# Minibinder variants against a DUF86 domain-containing protein

Target, a DUF86 domain-containing protein from Gammaproteobacteria: MPDSYYLSAIRLNAKTYQSELNELHDILAQRNLSTFEYRAAERALQVSIETAIGVAKHWAKSLSGMSPSEAYQAFEVISQHQHLNLEQLTNWRKVIGLRNALVHDYLNIDPNIVRSIIAQNYYQQIFDFITQGTRALESV

Starting minibinder, 86 residues: GTEALEAAFDKLLDEFAESDLSYEEQKAKLKEVYEKYAAELKAEADDPAEAEAEAFPVYEEYYGLLNYYFYDENNTPKKKRKRRRR

Folding the sequences together gives this model.
């Protein structure tokens, strides 16, 4: 079980990246992102998804007693315990794929995909999940 | 609405599972299918911007699925693509 200092650090880091993405969202509503702003968006997305996956693995372990080896498996366990509906669970497949692309493509992902995620607030689901998961882990 | 695009992408992912295409080749093919569909959709739509707005999330989804099914967080092609049928 993760201790309260770990959960507090996760929440603080998540708040920082969510604030950065919200700021990039506001910029993108007015103009295109500069090269530096775009790289910040990619970094913030990658780290936030990795954070969500880490939270999911701790949460799944608390629910099932076993630490999942694969990221998606953690979300499946959470959904089996009715903390995610089927649409949310299926959507995490795509989000994990995005993280893999950000790591694998090494800053060469289709930039229109990253811009769309920022412009449409799709990234908010990552932080909603982190909040939900850290609250659940606090209550264990 | 976007069933034809989804079917084309599903067929493309099946091709990827059975071939040794590079990641760059896979990305290019996925984007090419999207662009062709979007061009055709715009040519026929009353509101081209709305038509494209409907199609782009499907492309985003399949871009994510490409990376989910065929690559892992360590930038390694996944072995389980040999076990998967779509």
């Amino acid at each position: 079980m993760p201790d309260s200092y770990y959960l507090s650090a996760i929440r603080l880091n998540a708040k920082t990246y969510q604030s950065e993405l919200n700021e990039l969202h506001d910029i993108l509503a007015q103009r295109n992102l500069s090269t530096f702003e775009y790289r910040a968006a990619e970094r913030a997305l990658q780290v936030s998804i990795e954070t969500a996956i880490g939270v999911a693995k701790h949460w799944a372990k608390s629910l099932s007693g076993m630490s999942p080896s694969e990221a998606y498996q953690a979300f499946e366990v959470i959904s089996q315990h009715q903390h995610l509906n089927l649409e949310q669970l299926t959507n995490w497949r795509k989000v994990i794929g995005l993280r893999n692309a950000l790591v694998h493509d090494y800053l060469n992902i289709d930039p229109n995909i990253v811009r769309s995620i920022i412009a449409q607030n799709y990234y908010q689901q990552i932080f909603d999940f982190i909040t939900q998961g850290t609250r659940a882990l606090e209550s264990v | 609405g976007t069933e034809a695009l989804e079917a084309a992408f599903d067929k493309l992912l099946d091709e990827f599972a059975e071939s040794d295409l590079s990641y760059e080749e896979q990305k290019a093919k996925l984007k090419e299918v999207y662009e062709k569909y979007a061009a055709e959709l715009k040519a026929e739509a009353d509101d081209p911007a709305e038509a494209e707005a409907e199609a782009f999330p499907v492309y985003e989804e399949y871009y994510g699925l490409l990376n989910y099914y065929f690559y892992d967080e360590n930038n390694t092609p996944k072995k389980k693509r040999k076990r998967r049928r779509r």

The site was largely helical. It spanned target residues from Arg93 to His104, a loop carrying Asp105, Asn108, Ile109 and Asp110, and a patch formed by Asn112, Ile113, Ser116, Ile117 and Tyr122, with target Tyr72 also contributing. The binder met it mainly through helix 3, assisted by helix 2 and the C-terminal loop.

All structures and binding effects described here were computed, and none was measured in a laboratory. Each variant was made from, and compared with, the parent sequence, meaning the best design up to that point.

## Helix 3 at target Ser116 and Tyr122

The first variant combined Glu24→Ser and Glu60→Ile. Binder Glu24, in helix 2, lay near the like charge of target Asp105, while Glu60, in helix 3, hydrogen-bonded to target Ser116 and rested against Tyr122. Predicted affinity hardly moved, and neither mutation was kept. Ser24 had no stable partner, Ile60 met target Ile113, Ile117 and Tyr122, and binder Pro57 also settled against Tyr122. The two mutations may each have been neutral, or their effects may have cancelled.

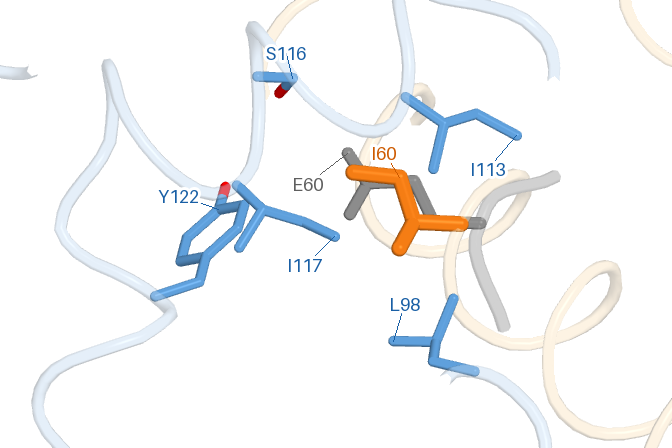
Glu60→Ile, with the old side chain in gray, the new one in orange, and target Leu98, Ile113, Ser116, Ile117 and Tyr122 in blue. These views use one predicted model apiece and draw its polar contacts as dashes; a bond that most other predictions lack is treated as absent in the text.

Phe56→His replaced a helix 3 ring that lay against target Asn112, Ile113 and Ser116. The mutation was predicted to impair binding and was dropped. His56 only grazed Asn112 and Ser116. Farther away, binder Tyr69 lost its packing with target Arg93, and binder Glu73 its backbone hydrogen bond to target Asn100. The smaller, more polar ring probably covered this patch less well.

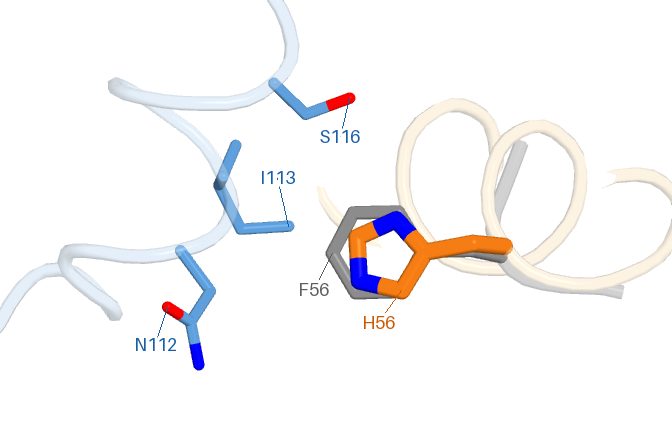
Phe56→His beside target Asn112, Ile113 and Ser116.

Pro57→Ala changed the next binder residue, which made only glancing contact with target Tyr122. The variant scored level with the parent sequence and was set aside. Ala57 was just as peripheral, although binder Glu60 gained contact with target Ile113. Alanine generally suits a helix better than proline, but no advantage showed here.

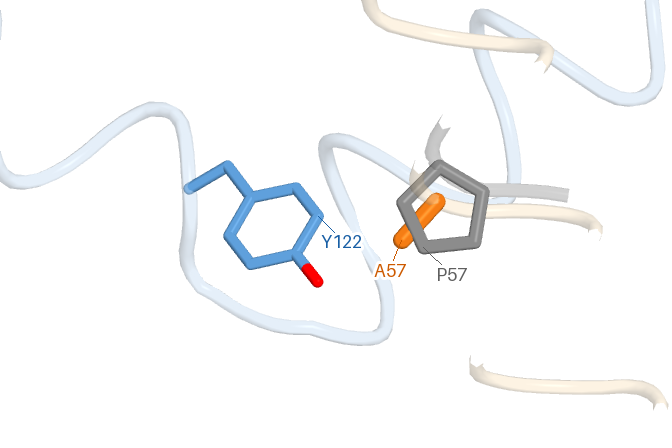
Pro57→Ala beside target Tyr122.

## Helix 3 at target Ile109 and Ile113

Tyr63→Phe removed the hydroxyl from a binder ring seated against target Ile109 and Ile113. Predicted affinity rose, and this variant became the parent sequence. Phe63 kept both isoleucine contacts and added target Ala101, although binder Tyr69 lost its packing with target Arg93. A hydroxyl is costly to bury without a hydrogen-bond partner, which may explain why this nonpolar surface favored the plain ring.

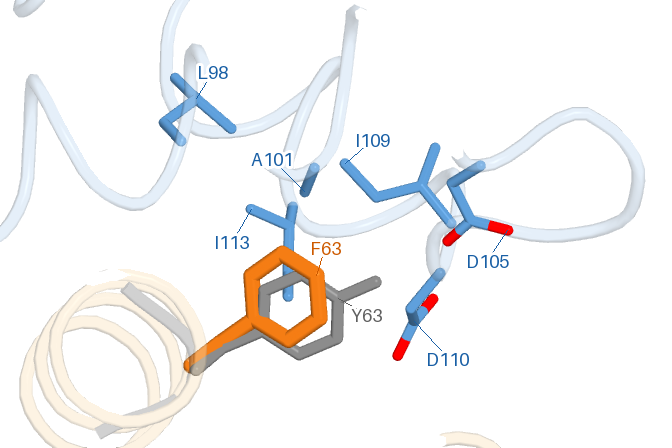
Tyr63→Phe among target Leu98, Ala101, Asp105, Ile109, Asp110 and Ile113.

Phe63→Met exchanged that ring, now touching target Ala101, Ile109 and Ile113, for a flexible nonpolar chain. The variant scored far below the parent sequence and was discarded. The binder could not be placed reliably, so there were no new contacts to interpret. Hydrophobic character alone was apparently insufficient.

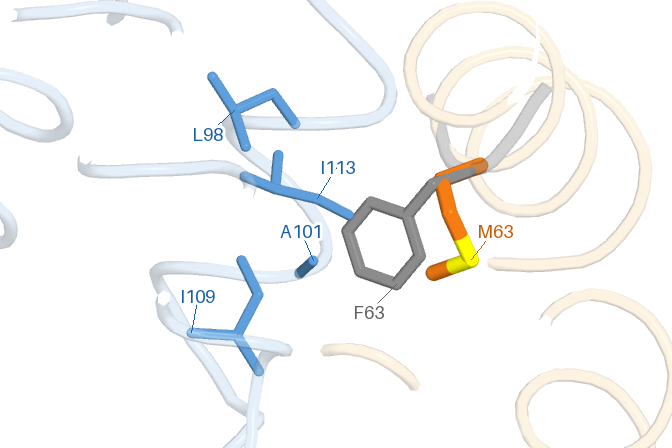
Phe63→Met, overlaid on the parent pose, with target Leu98, Ala101, Ile109 and Ile113.

Phe63→Leu offered the same target residues a branched aliphatic side chain. Predicted affinity fell steeply, and Phe63 stayed. Again, no dependable binding mode emerged. Taken together, the side chains tried here suggested a need for the breadth and flat shape of an aromatic ring.

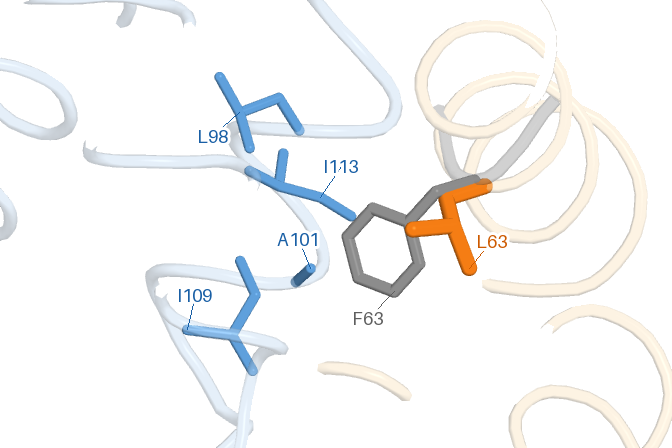
Phe63→Leu, overlaid on the parent pose, with target Leu98, Ala101, Ile109 and Ile113.

## The C-terminal loop and the end of helix 3

Glu73→Tyr replaced a binder loop residue that formed a salt bridge with target Arg99. It was predicted to impair binding severely and was not kept. Tyr73 found no lasting contact, and the binder shifted. Its Tyr59 lost a hydrogen bond to target Asp110, its Tyr71 lost a backbone hydrogen bond to target Asn100, and its Asn75 no longer packed against target His104. The charge pair may have helped hold the wider interface in register.

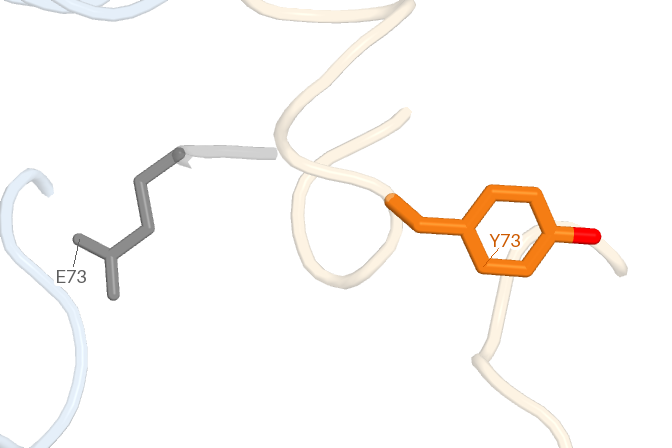
Glu73→Tyr, with the parent binder overlaid on the variant's pose.

Asp72→Arg reversed the charge of a binder loop residue that only brushed target Asn100. This variant scored far below the parent sequence, which was retained. Its placement was too uncertain to read, and the slight original contact did not explain so large an effect. Aspartate may have shaped the loop, or arginine may have been repelled by target Arg99.

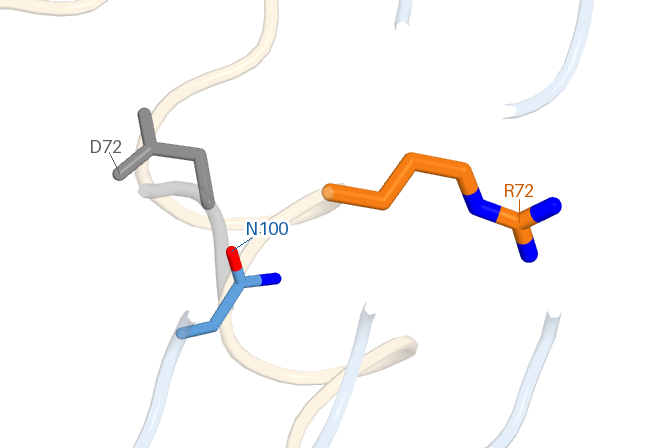
Asp72→Arg, overlaid on the parent pose, near target Asn100.

Tyr68→Ser and Glu73→Leu were made together. Binder Tyr68, in helix 3, lay against target Tyr72, Arg93 and Ile96, while Glu73 paired with target Arg99. Predicted affinity fell sharply, and both mutations were dropped. No trustworthy complex was obtained. Removing either the large ring or the charge could have been costly, and their shares could not be separated.

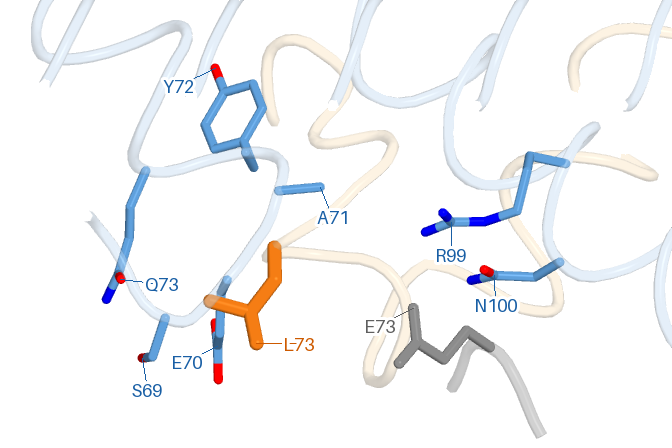
Glu73→Leu, overlaid on the parent pose, with target residues including Tyr72, Arg99 and Asn100.

Arg86→Trp altered the binder's last residue, which had marginal contact with target Arg93. Predicted binding was essentially unchanged, so the parent sequence stood. Trp86 made no persistent contact, probably because the tail was too mobile to hold the ring against the target.

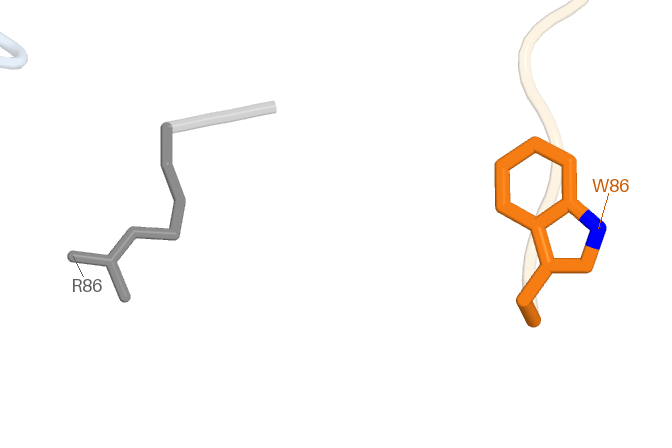
Arg86→Trp, with the parent binder overlaid on the variant's pose.

## The target's Ile113 patch and His104

Phe56→Met put a flexible chain in place of the binder ring touching target Asn112, Ile113 and Ser116. The variant scored above the parent sequence and replaced it. Met56 touched the same residues, so the contacts alone did not explain the gain. Methionine may have fitted the surface more comfortably than phenylalanine while keeping the nonpolar character that histidine lacked.

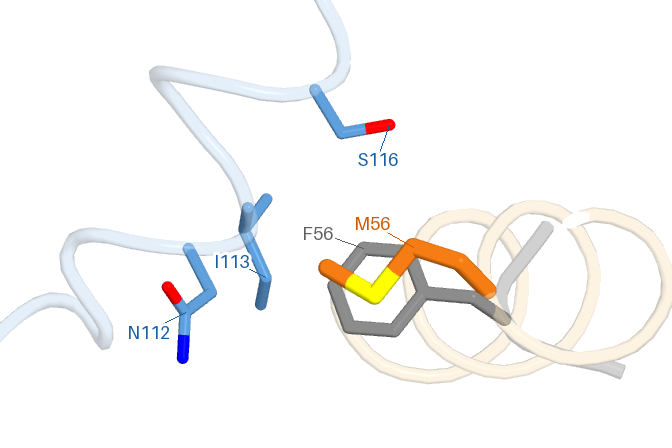
Phe56→Met beside target Asn112, Ile113 and Ser116.

Glu60→Ile was then made alone. In this parent sequence, Glu60 lay against target Ile113 and Tyr122 and hydrogen-bonded to Ser116. The mutation was predicted to improve binding and was carried forward. Ile60 contacted target Ile113, Ile117 and Tyr122, and binder Phe63 reached target Leu98. Binder Met56 lost contact with target Asn112, and binder Asn75 lost its hydrogen bond to target His104.

Replacing a charge with a hydrocarbon among these nonpolar neighbors probably outweighed the lost interactions. The earlier neutral variant with Ile60 also carried Ser24 and lacked Phe63 and Met56, and any of those differences could have masked the benefit.

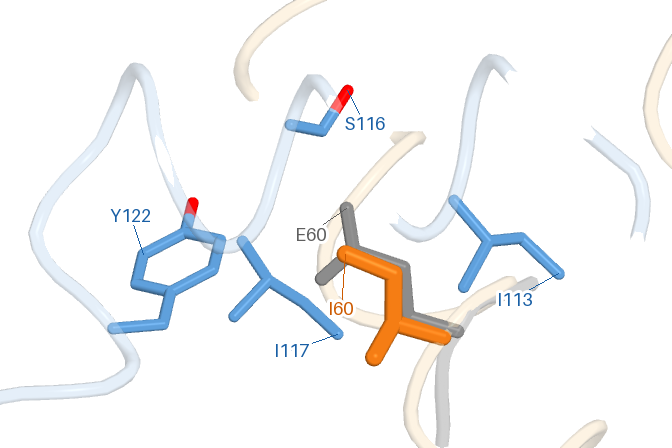
Glu60→Ile among target Ile113, Ser116, Ile117 and Tyr122.

Pro57→Ala was paired with Asn75→Gly. Binder Pro57 now rested on target Tyr122, and loop residue Asn75 on target His104. Predicted affinity rose, and both mutations entered the parent sequence. Ala57 kept the Tyr122 contact, whereas Gly75 scarcely reached His104. Binder Glu61 gained a salt bridge to target Lys94, while target Arg93 lost its packing with binder Leu65 and its hydrogen bond with binder Tyr69. A more regular helix or a freer loop could have helped, but neither mutation was isolated in this background.

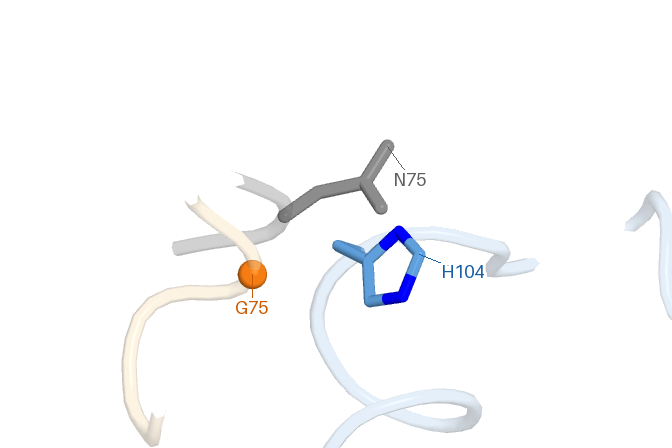
Asn75→Gly beside target His104.

## Helix 3 at target Lys94 and Leu98

Gly64→Asn came with Asp72→Gln. Binder Gly64 lightly touched target Arg93, Lys94, Gly97 and Leu98, and Asp72 skimmed target Asn100. The pair scored far below the parent sequence and was rejected. Asn64 pressed against target Lys94 and Leu98, binder Phe63 lost its Leu98 contact, and Gln72 remained peripheral. Crowding between the helices and loss of the loop's negative charge were both plausible causes.

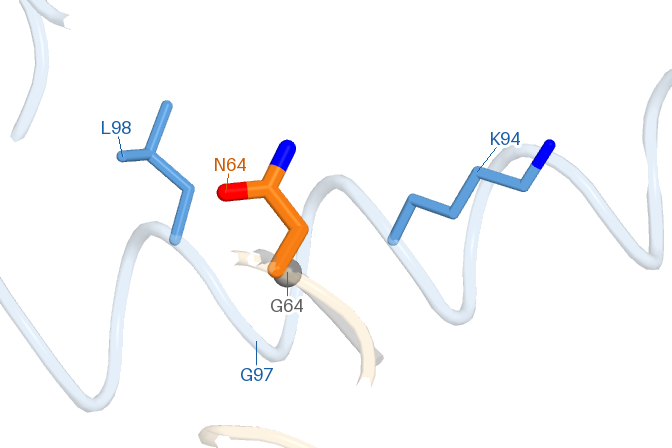
Gly64→Asn in the double variant, facing target Lys94, Gly97 and Leu98.

Glu61→Asp and Gly64→Ala shortened the binder acid paired with target Lys94 and added a methyl group where glycine approached the target helix. Predicted affinity held about steady, and the parent sequence was kept. Asp61 preserved the salt bridge, and Ala64 met target Lys94 and Leu98, while binder Phe63 again lost Leu98. There appeared to be room for a methyl group, at least alongside Asp61.

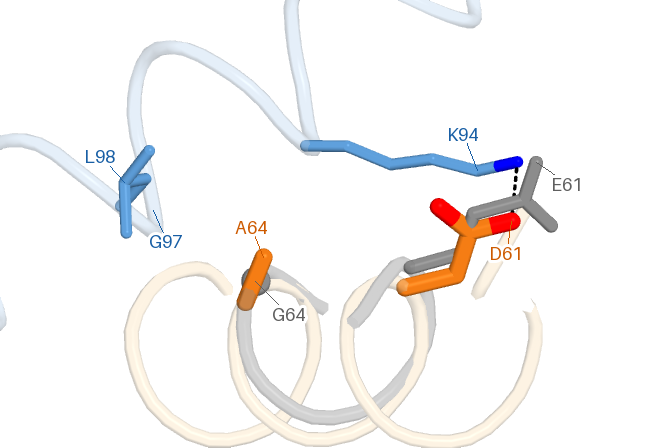
Gly64→Ala and Glu61→Asp facing target Lys94, Gly97 and Leu98.

Gly64→Asn alone placed an amide at that same close approach to target Lys94, Gly97 and Leu98. It was predicted to impair binding and was not adopted. Asn64 lay against Lys94 and Leu98 and hydrogen-bonded to the Lys94 backbone. Binder Phe63 lost Leu98, but that had also happened with alanine, so asparagine's bulk or polarity was the likelier cause. The decline was milder than with Asp72→Gln included, suggesting that the loop mutation had added its own cost.

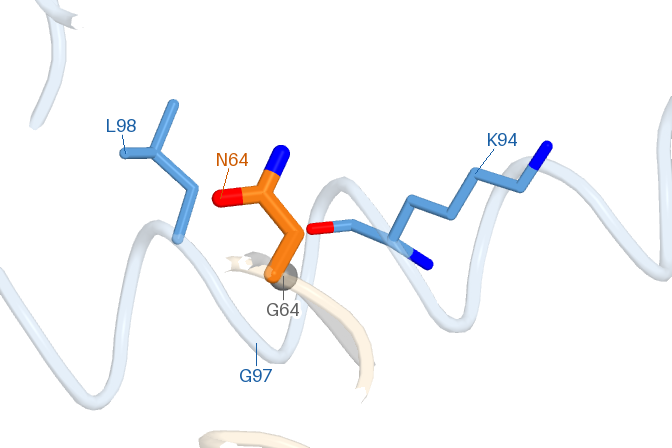
Gly64→Asn as a single mutation, facing target Lys94, Gly97 and Leu98.

## The whole interface

The best design carried Phe56→Met, Pro57→Ala, Glu60→Ile, Tyr63→Phe and Asn75→Gly. It scored far above the starting design, and its interface was predicted with confidence.

Final sequence: GTEALEAAFDKLLDEFAESDLSYEEQKAKLKEVYEKYAAELKAEADDPAEAEAEAMAVYIEYFGLLNYYFYDENGTPKKKRKRRRR

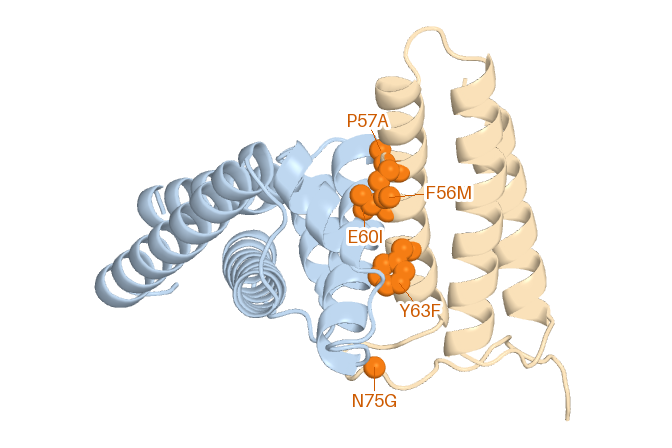
The final complex, with the target in pale blue, the binder in pale orange, and side chains that differ from the start as orange spheres.

The predictions favored a nonpolar face on binder helix 3: phenylalanine at 63 against target Leu98, Ala101, Ile109 and Ile113, isoleucine at 60 against target Ile113, Ile117 and Tyr122, and methionine at 56 beside target Ser116. They also favored a very small residue at binder position 64, acidic residues at 72 and 73 near target Asn100 and Arg99, and Ala57 together with Gly75.

Around this core, binder Lys27, Lys31 and Glu61 formed salt bridges with target Asp105, Asp110 and Lys94, respectively. Binder Tyr23, Tyr59 and Asn67 added hydrogen bonds, and Tyr68 covered target Tyr72, Arg93 and Ile96, although none of these supporting residues was mutated alone.

The changes to avoid, according to the predictions, were an aliphatic side chain at binder position 63, histidine at 56, asparagine at 64, and replacement of the loop acids at 72 and 73.